# Tuning a nanobody against MinC, change by change

The target is the septum site-determining protein MinC from Bacillota, possibly a single domain of it: MVLDRRPPQWSVTPSVSQQNSEERGSVEDSTLLVKRTIRSGQRLHYDGNVVVMGDVNPGAEIVCTGDILVLGSLRGVAHAGAEGKTDAIVFAFRLEPTQLRIAHLISRAPDEKLPQPEGPEVARVVGDRIQLSVYNH

The starting binder is a 118-residue nanobody: QVQLQESGGGLVQAGGSLRLSCAASGYTDSIASTGWYRQAPGKEREFVAAIFDDGITNYADSVKGRFTISRDNAKNTVYLQMNSLKPEDTAVYYCAAADGSWTGLAYWGQGTQVTVSS

Predicted complex (target, then binder):
Amino acid sequence: MVLDRRPPQWSVTPSVSQQNSEERGSVEDSTLLVKRTIRSGQRLHYDGNVVVMGDVNPGAEIVCTGDILVLGSLRGVAHAGAEGKTDAIVFAFRLEPTQLRIAHLISRAPDEKLPQPEGPEVARVVGDRIQLSVYNH
Amino acid sequence: QVQLQESGGGLVQAGGSLRLSCAASGYTDSIASTGWYRQAPGKEREFVAAIFDDGITNYADSVKGRFTISRDNAKNTVYLQMNSLKPEDTAVYYCAAADGSWTGLAYWGQGTQVTVSS
């Protein structure tokens, strides 16, 4: 642990150490790593980011306050930025959600069949809508 | 098309309450979510609260516990109950709705002024 210290101008050092930088970033940067597929009927709710090393099946649900990254097929429900973070993203190797939310915006799959994704995609809010784009690092 | 009309803004003293309304007209069956944003002079527009058609609600941290969003489906109206108002809540409040189509189109109202005096 590294404390953010400045030289004291008032000759008392303990007050500087009581304002350490740990508090500024620890909760807001939390990320949950899930090393399995999230199956139908399972729901995951997390205050932070979620990374799934696996699939998110139809009937499964992820809700989080940060970003969602699915290193697999996302076919269920995902809600990123659930407390209003409009710059949150949803990533998947195959992005085929039944429902996708970012902050207050929602995109639901239509009844008709959509073309399958050809590769990894990222969903984000651009202007007034959720926009899917091909991921090309 | 969807049209949104905000009402209920005004001048209120700190500690007071206001209720904003967002009435929707037009193709309102397509609306899947309604939210409130606000913009203070010289600041970027920020998210306040949202309600989805399944009843899920979201709030910005700065308003949690003080503001409540709700919906009256019979009137196609969404409310923002604002309690314990602070001068920092002074802003133009915008209602926004989004349809649930795959393209995810959003609609905006024209805004209503809320001024909280100390």

The site on MinC is a patch of strands and loops. It includes the stretch from Gln99 to Arg108, along with Glu61, Val63, His79, the Ala82 to Gly84 loop and Asp128 to Ile130. Numbering is sequential along each chain, with no antibody scheme applied.

All structures and binding effects here are computed predictions, not experimental results. Each step modifies the current lead, meaning the best design so far.

## Step 1: Ala50Ile + Asn58Tyr

With Ala50Ile + Asn58Tyr in CDR2, computed binding goes down. In the starting binder, Ala50 rests against target His104, while Asn58 touches target Ala82 and hydrogen-bonds to its backbone. The variant cannot be placed reliably. Both replacements add bulk, so crowding is plausible, but neither can be blamed alone. The starting design stays.

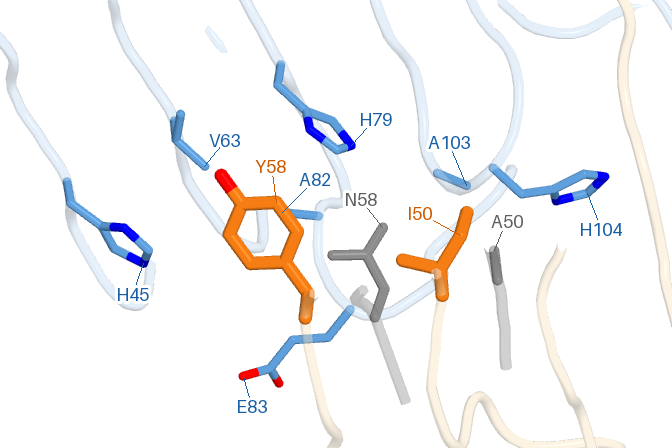
Ala50Ile + Asn58Tyr near target His79, Ala82 and His104, with old side chains gray, new ones orange and target residues blue. In every panel, a dashed line is a polar contact in that particular model; the discussion ignores those that don't recur across predictions.

## Step 2: Leu105Tyr

Leu105Tyr in CDR3 sends computed binding up sharply. The leucine only grazes target Asp128, whereas the tyrosine hydrogen-bonds to the backbone of target His104.

The binder also shifts. Its Phe47 now meets target His104, Asp53 forms a salt bridge with target Arg101, and Ile56 reaches target His79. In exchange, binder Ser33 and Tyr37 lose their hydrogen bonds to target His104. A long side chain with a polar tip probably suits this accessible backbone, though the rearrangement may contribute too. This becomes the current lead.

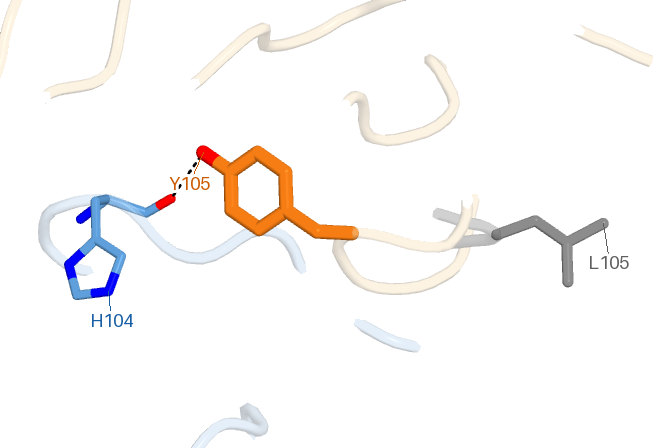
Leu105Tyr beside target His104, with the old binder laid onto the new pose.

## Step 3: Ile56Thr

Ile56Thr in CDR2 takes computed binding far down. Isoleucine lies against target His79, and the threonine variant has no dependable modelled position. The shorter side chain may lack the reach needed here, although that one contact hardly explains so large a drop. Ile56 is kept.

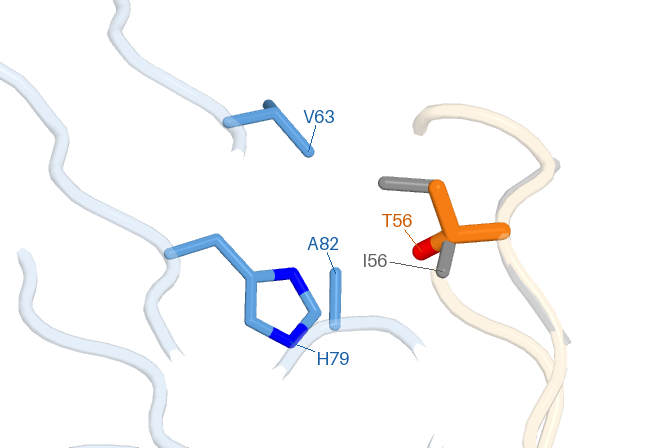
Ile56Thr laid onto the earlier design's pose, near target Val63, His79 and Ala82.

## Step 4: Asn58Trp

With Asn58Trp, computed binding goes down steeply. In the current lead, Asn58 sits against target His104 and hydrogen-bonds to the backbones of target Ala82 and His104. No convincing complex emerges with tryptophan, which suggests that its double ring is too large for the space between these loops. The change is dropped.

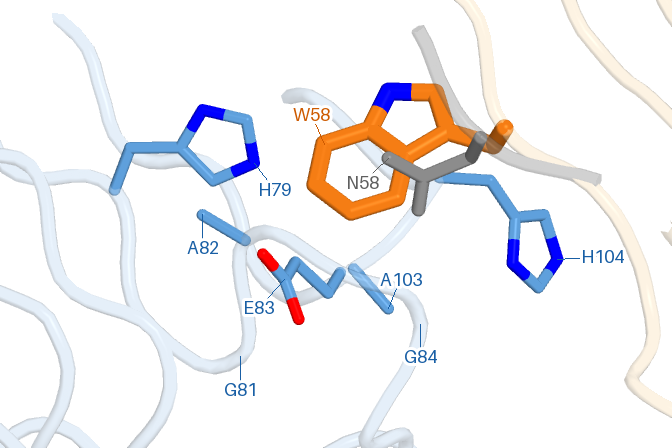
Asn58Trp among target His79, Ala82, Glu83, Ala103 and His104.

## Step 5: Asn58Phe + Gly100Ser

Asn58Phe + Gly100Ser brings computed binding down by a wide margin. Phenylalanine cannot make the side-chain hydrogen bonds of Asn58, and serine adds a side chain where the CDR3 backbone bonds to target Gln99. The variant's placement is uncertain. The result fits the trouble with other aromatics at binder position 58, but either change could be responsible, and neither is kept.

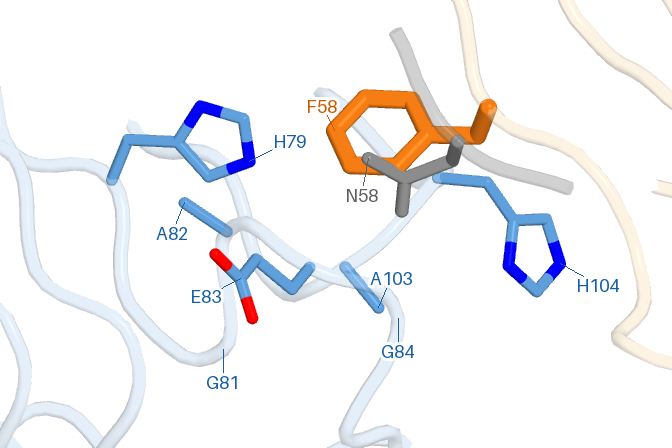
Asn58Phe near target His79, Ala82, Gly84 and His104.

## Step 6: Ala98Ser

After Ala98Ser in CDR3, computed binding goes up. Both residues merely brush target Ile106, so the direct contact does not explain the gain.

Elsewhere, binder Ala32 settles against target Ile106 and Arg108, and Tyr37 against target Asp128. Binder Ile56 leaves target His79, and Trp102 leaves target Arg108 and Ala109. The added hydroxyl may act indirectly by adjusting how the loops sit. Ser98 joins the current lead.

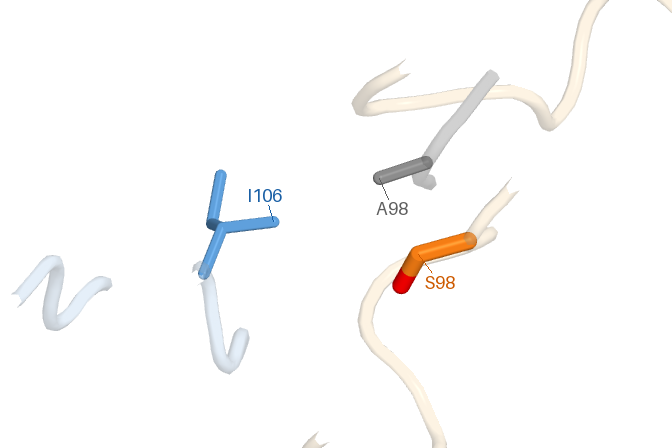
Ala98Ser next to target Ile106.

## Step 7: Gly100Val

Gly100Val drives computed binding down heavily. Glycine makes a backbone-to-backbone hydrogen bond with target Arg108. Valine's backbone still bonds to that residue, but the packing just gained by binder Ala32 and Tyr37 disappears, and Asp54 approaches the like-charged target Glu61. The loop probably needs glycine's small size or its freedom of backbone angles. Gly100 stays.

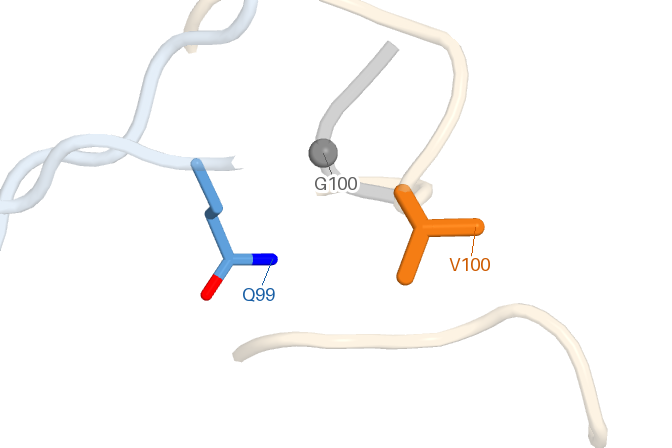
Gly100Val near target Gln99, with the old binder laid onto the new pose.

## Step 8: Trp102Ser

With Trp102Ser in CDR3, computed binding goes up. Although the tryptophan packs broadly in the starting design, by now it only skims target Arg129. Serine lightly touches target Ile106 and Ser107, and neighbouring binder Thr103 gains packing against target Arg129. Removing an underused ring may let the loop settle closer. Ser102 is carried forward.

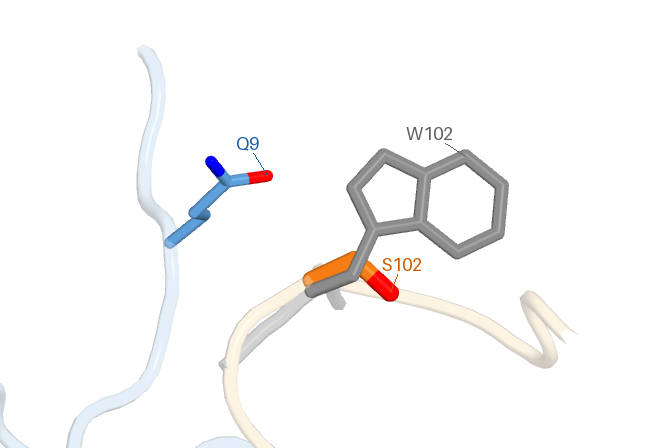
Trp102Ser with target Gln9, the old binder overlaid on the new pose.

## Step 9: Asp53Ile + Gly100Arg

For Asp53Ile + Gly100Arg, computed binding goes down a long way. Both original residues hold target Arg108, Asp53 through a salt bridge and Gly100 through its backbone. The variant yields no trustworthy arrangement. Losing an acid and adding a bulky positive group near an arginine could each hurt, and this step cannot separate them. Both are discarded.

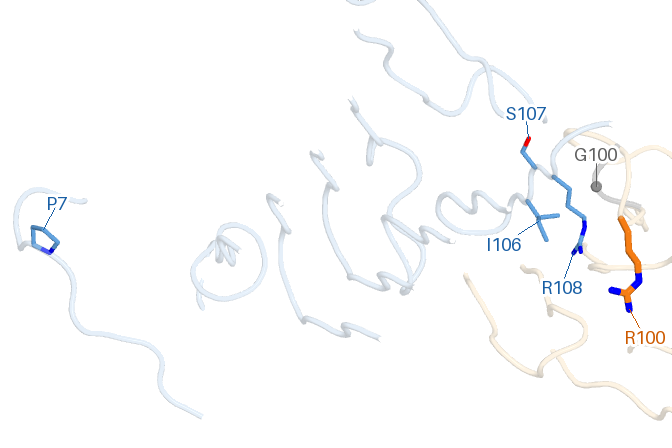
Gly100Arg near target Pro7, Ile106, Ser107 and Arg108.

## Step 10: Ser101Ala

Ser101Ala leaves computed binding about level. Neither residue at this CDR3 position keeps a consistent contact with MinC, so the hydroxyl appears to matter little. The current lead retains serine.

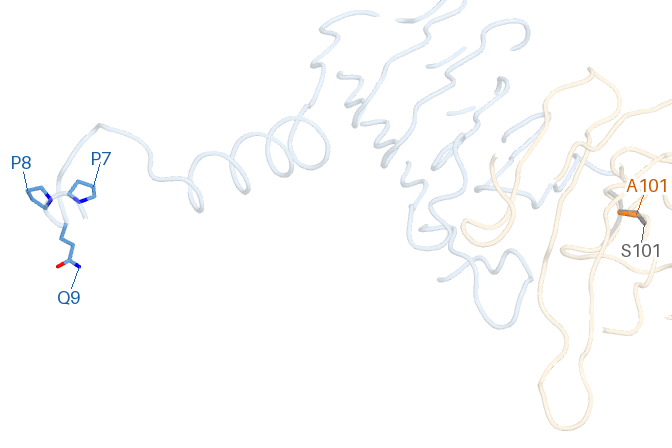
Ser101Ala with target Pro7, Pro8 and Gln9.

## Step 11: Ala50Ser

With Ala50Ser, computed binding is essentially unchanged. Either side chain makes only glancing contact with target His104. The binder shifts, costing Asn58 its bond to target Ala82 and Thr103 its packing on target Arg129 and backbone pairing with target Ile130. The contacts do not show why those losses are tolerated. Ala50 remains.

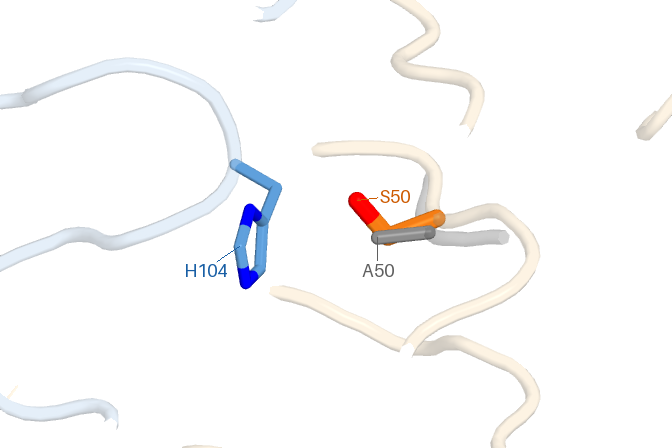
Ala50Ser beside target His104.

## Step 12: Phe52Leu

Phe52Leu in CDR2 holds computed binding roughly steady. The ring spans target His79, Arg101, His104, Leu105 and Ile106, of which leucine reaches only His104 and Ile106. However, binder Ser33 gains a bond to the target His104 backbone and contact with target Ile106, while Ala50 closes against target His104. These gains may offset the smaller footprint. Phe52 is retained.

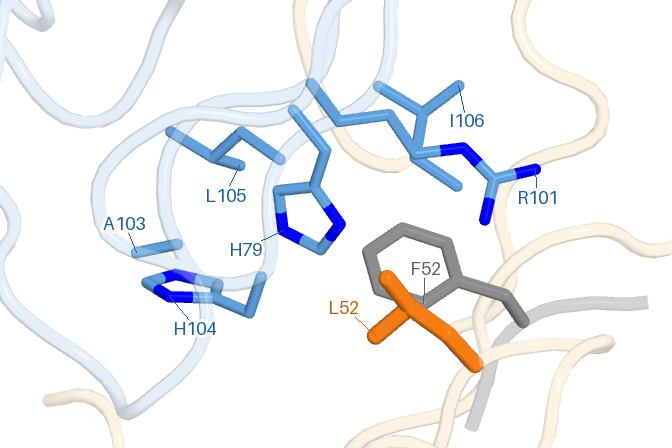
Phe52Leu against target His79, Arg101, His104, Leu105 and Ile106.

## Step 13: Thr103Asp

After Thr103Asp in CDR3, computed binding stays about the same. Threonine lies against target Arg129 and Ile130 and hydrogen-bonds to the latter's backbone, while aspartate just grazes Arg129. Attraction between opposite charges might compensate, but no salt bridge appears and the contacts leave the result unexplained. The current lead keeps Thr103.

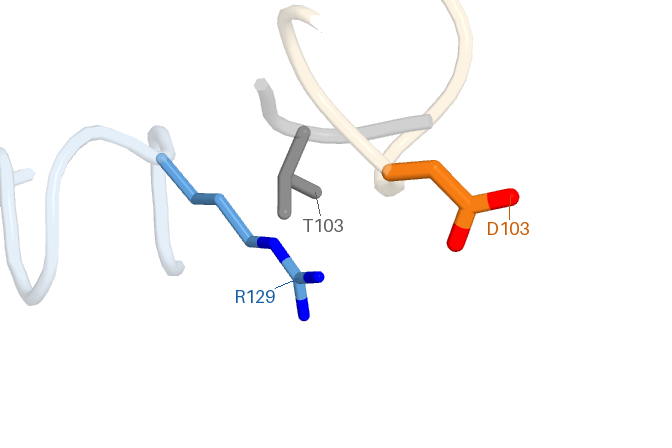
Thr103Asp near target Arg129, with the old binder laid onto the new pose.

## Step 14: Ala32Leu + Asn58Val

With Ala32Leu + Asn58Val, computed binding goes up. In CDR1, leucine keeps alanine's contact with target Ile106 and extends to target Arg108. In CDR2, valine gives up asparagine's hydrogen bonds and nestles against target Ala103 and His104.

Binder Asp99 gains a backbone hydrogen bond to target Arg108, while Asp53 loses its salt bridge to that residue and Asp54 moves near target Glu61. Better nonpolar packing plausibly outweighs the polar losses, though the credit cannot be assigned to either change. Both enter the current lead.

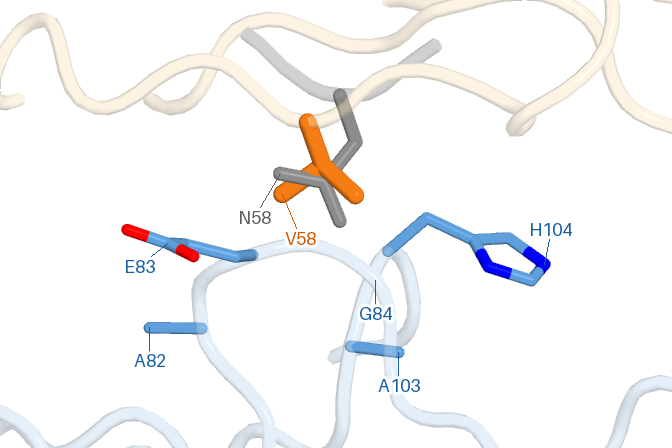
Asn58Val among target Ala82, Glu83, Gly84, Ala103 and His104.

## Step 15: Ile56Gln

Ile56Gln makes little difference to computed binding. Isoleucine now leans on target Val63, whereas glutamine hydrogen-bonds to target His79 and Arg101, apparently an even trade. Set beside the threonine result, this suggests that reach matters more than polarity here, although the two were tried in different leads. Ile56 stays.

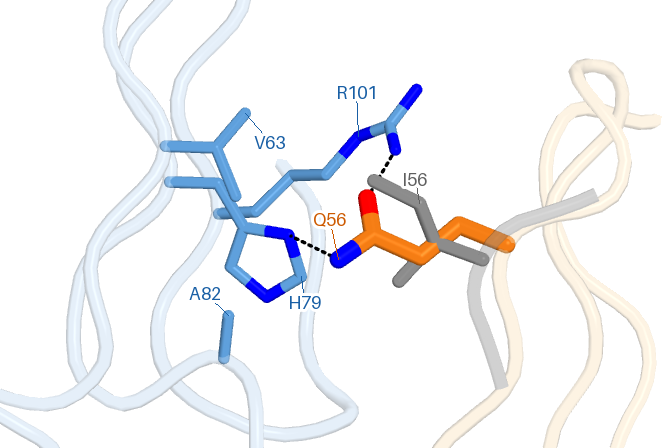
Ile56Gln near target Val63, His79, Ala82 and Arg101.

## Step 16: Asp54Pro

Asp54Pro in CDR2 pulls computed binding down sharply. Aspartate forms a salt bridge with target Arg101 despite sitting near target Glu61. Proline makes only faint contact with target Arg43 and Glu61. Binder Asp53 also loses its bridge to target Arg101, and Tyr37 lets go of target Asp128. The lost charge pairing, perhaps with distortion from proline's rigid ring, likely outweighs any relief of repulsion. The change is not kept.

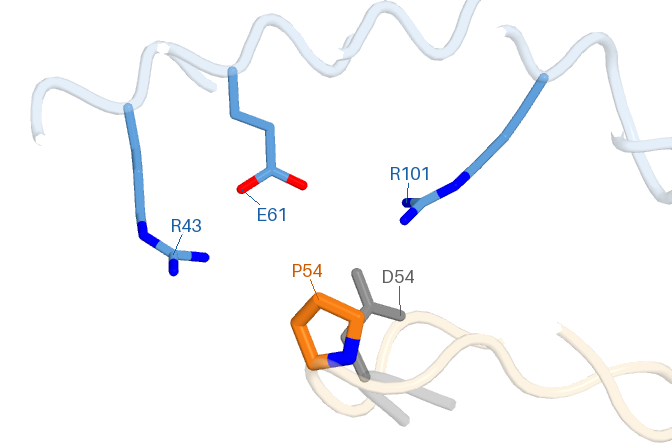
Asp54Pro with target Arg43, Glu61 and Arg101.

## The resulting design

The best design is the lead from step 14, carrying Ala32Leu + Asn58Val + Ala98Ser + Trp102Ser + Leu105Tyr. Its computed binding is far above that of the start, and its interface is predicted with confidence.

Final sequence: QVQLQESGGGLVQAGGSLRLSCAASGYTDSILSTGWYRQAPGKEREFVAAIFDDGITVYADSVKGRFTISRDNAKNTVYLQMNSLKPEDTAVYYCAASDGSSTGYAYWGQGTQVTVSS

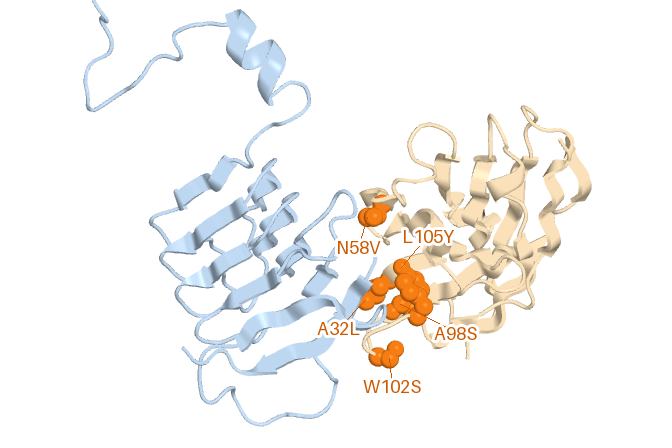
The whole final complex, with the target pale blue, the binder pale orange and side chains that differ from the start as orange spheres.

## What MinC wants from a binder

The predictions favor nonpolar cover over target Ala103 to Ile106, supplied by binder Leu32, Phe47, Phe52 and Val58. Position 52 accepts leucine as well as phenylalanine, and position 58 does best with a compact side chain.

They also favor hydrogen bonds to the target's backbone. Binder Tyr105, which bonds to target His104, gives the largest predicted gain, and Gly100 pairs with target Arg108. Around this core, the acidic binder residues Asp53 and Asp54 engage target Arg101, and framework Tyr37 holds target Asp128. Serine is favored at binder positions 98 and 102, probably for indirect reasons, and either isoleucine or glutamine serves at 56.

On the binder, the predictions argue against aromatics at 58, threonine at 56, proline at 54 and replacing Gly100. At 58 and 100 the evidence is firmest for tryptophan and valine respectively, since the other unfavorable substitutions come paired with a second change.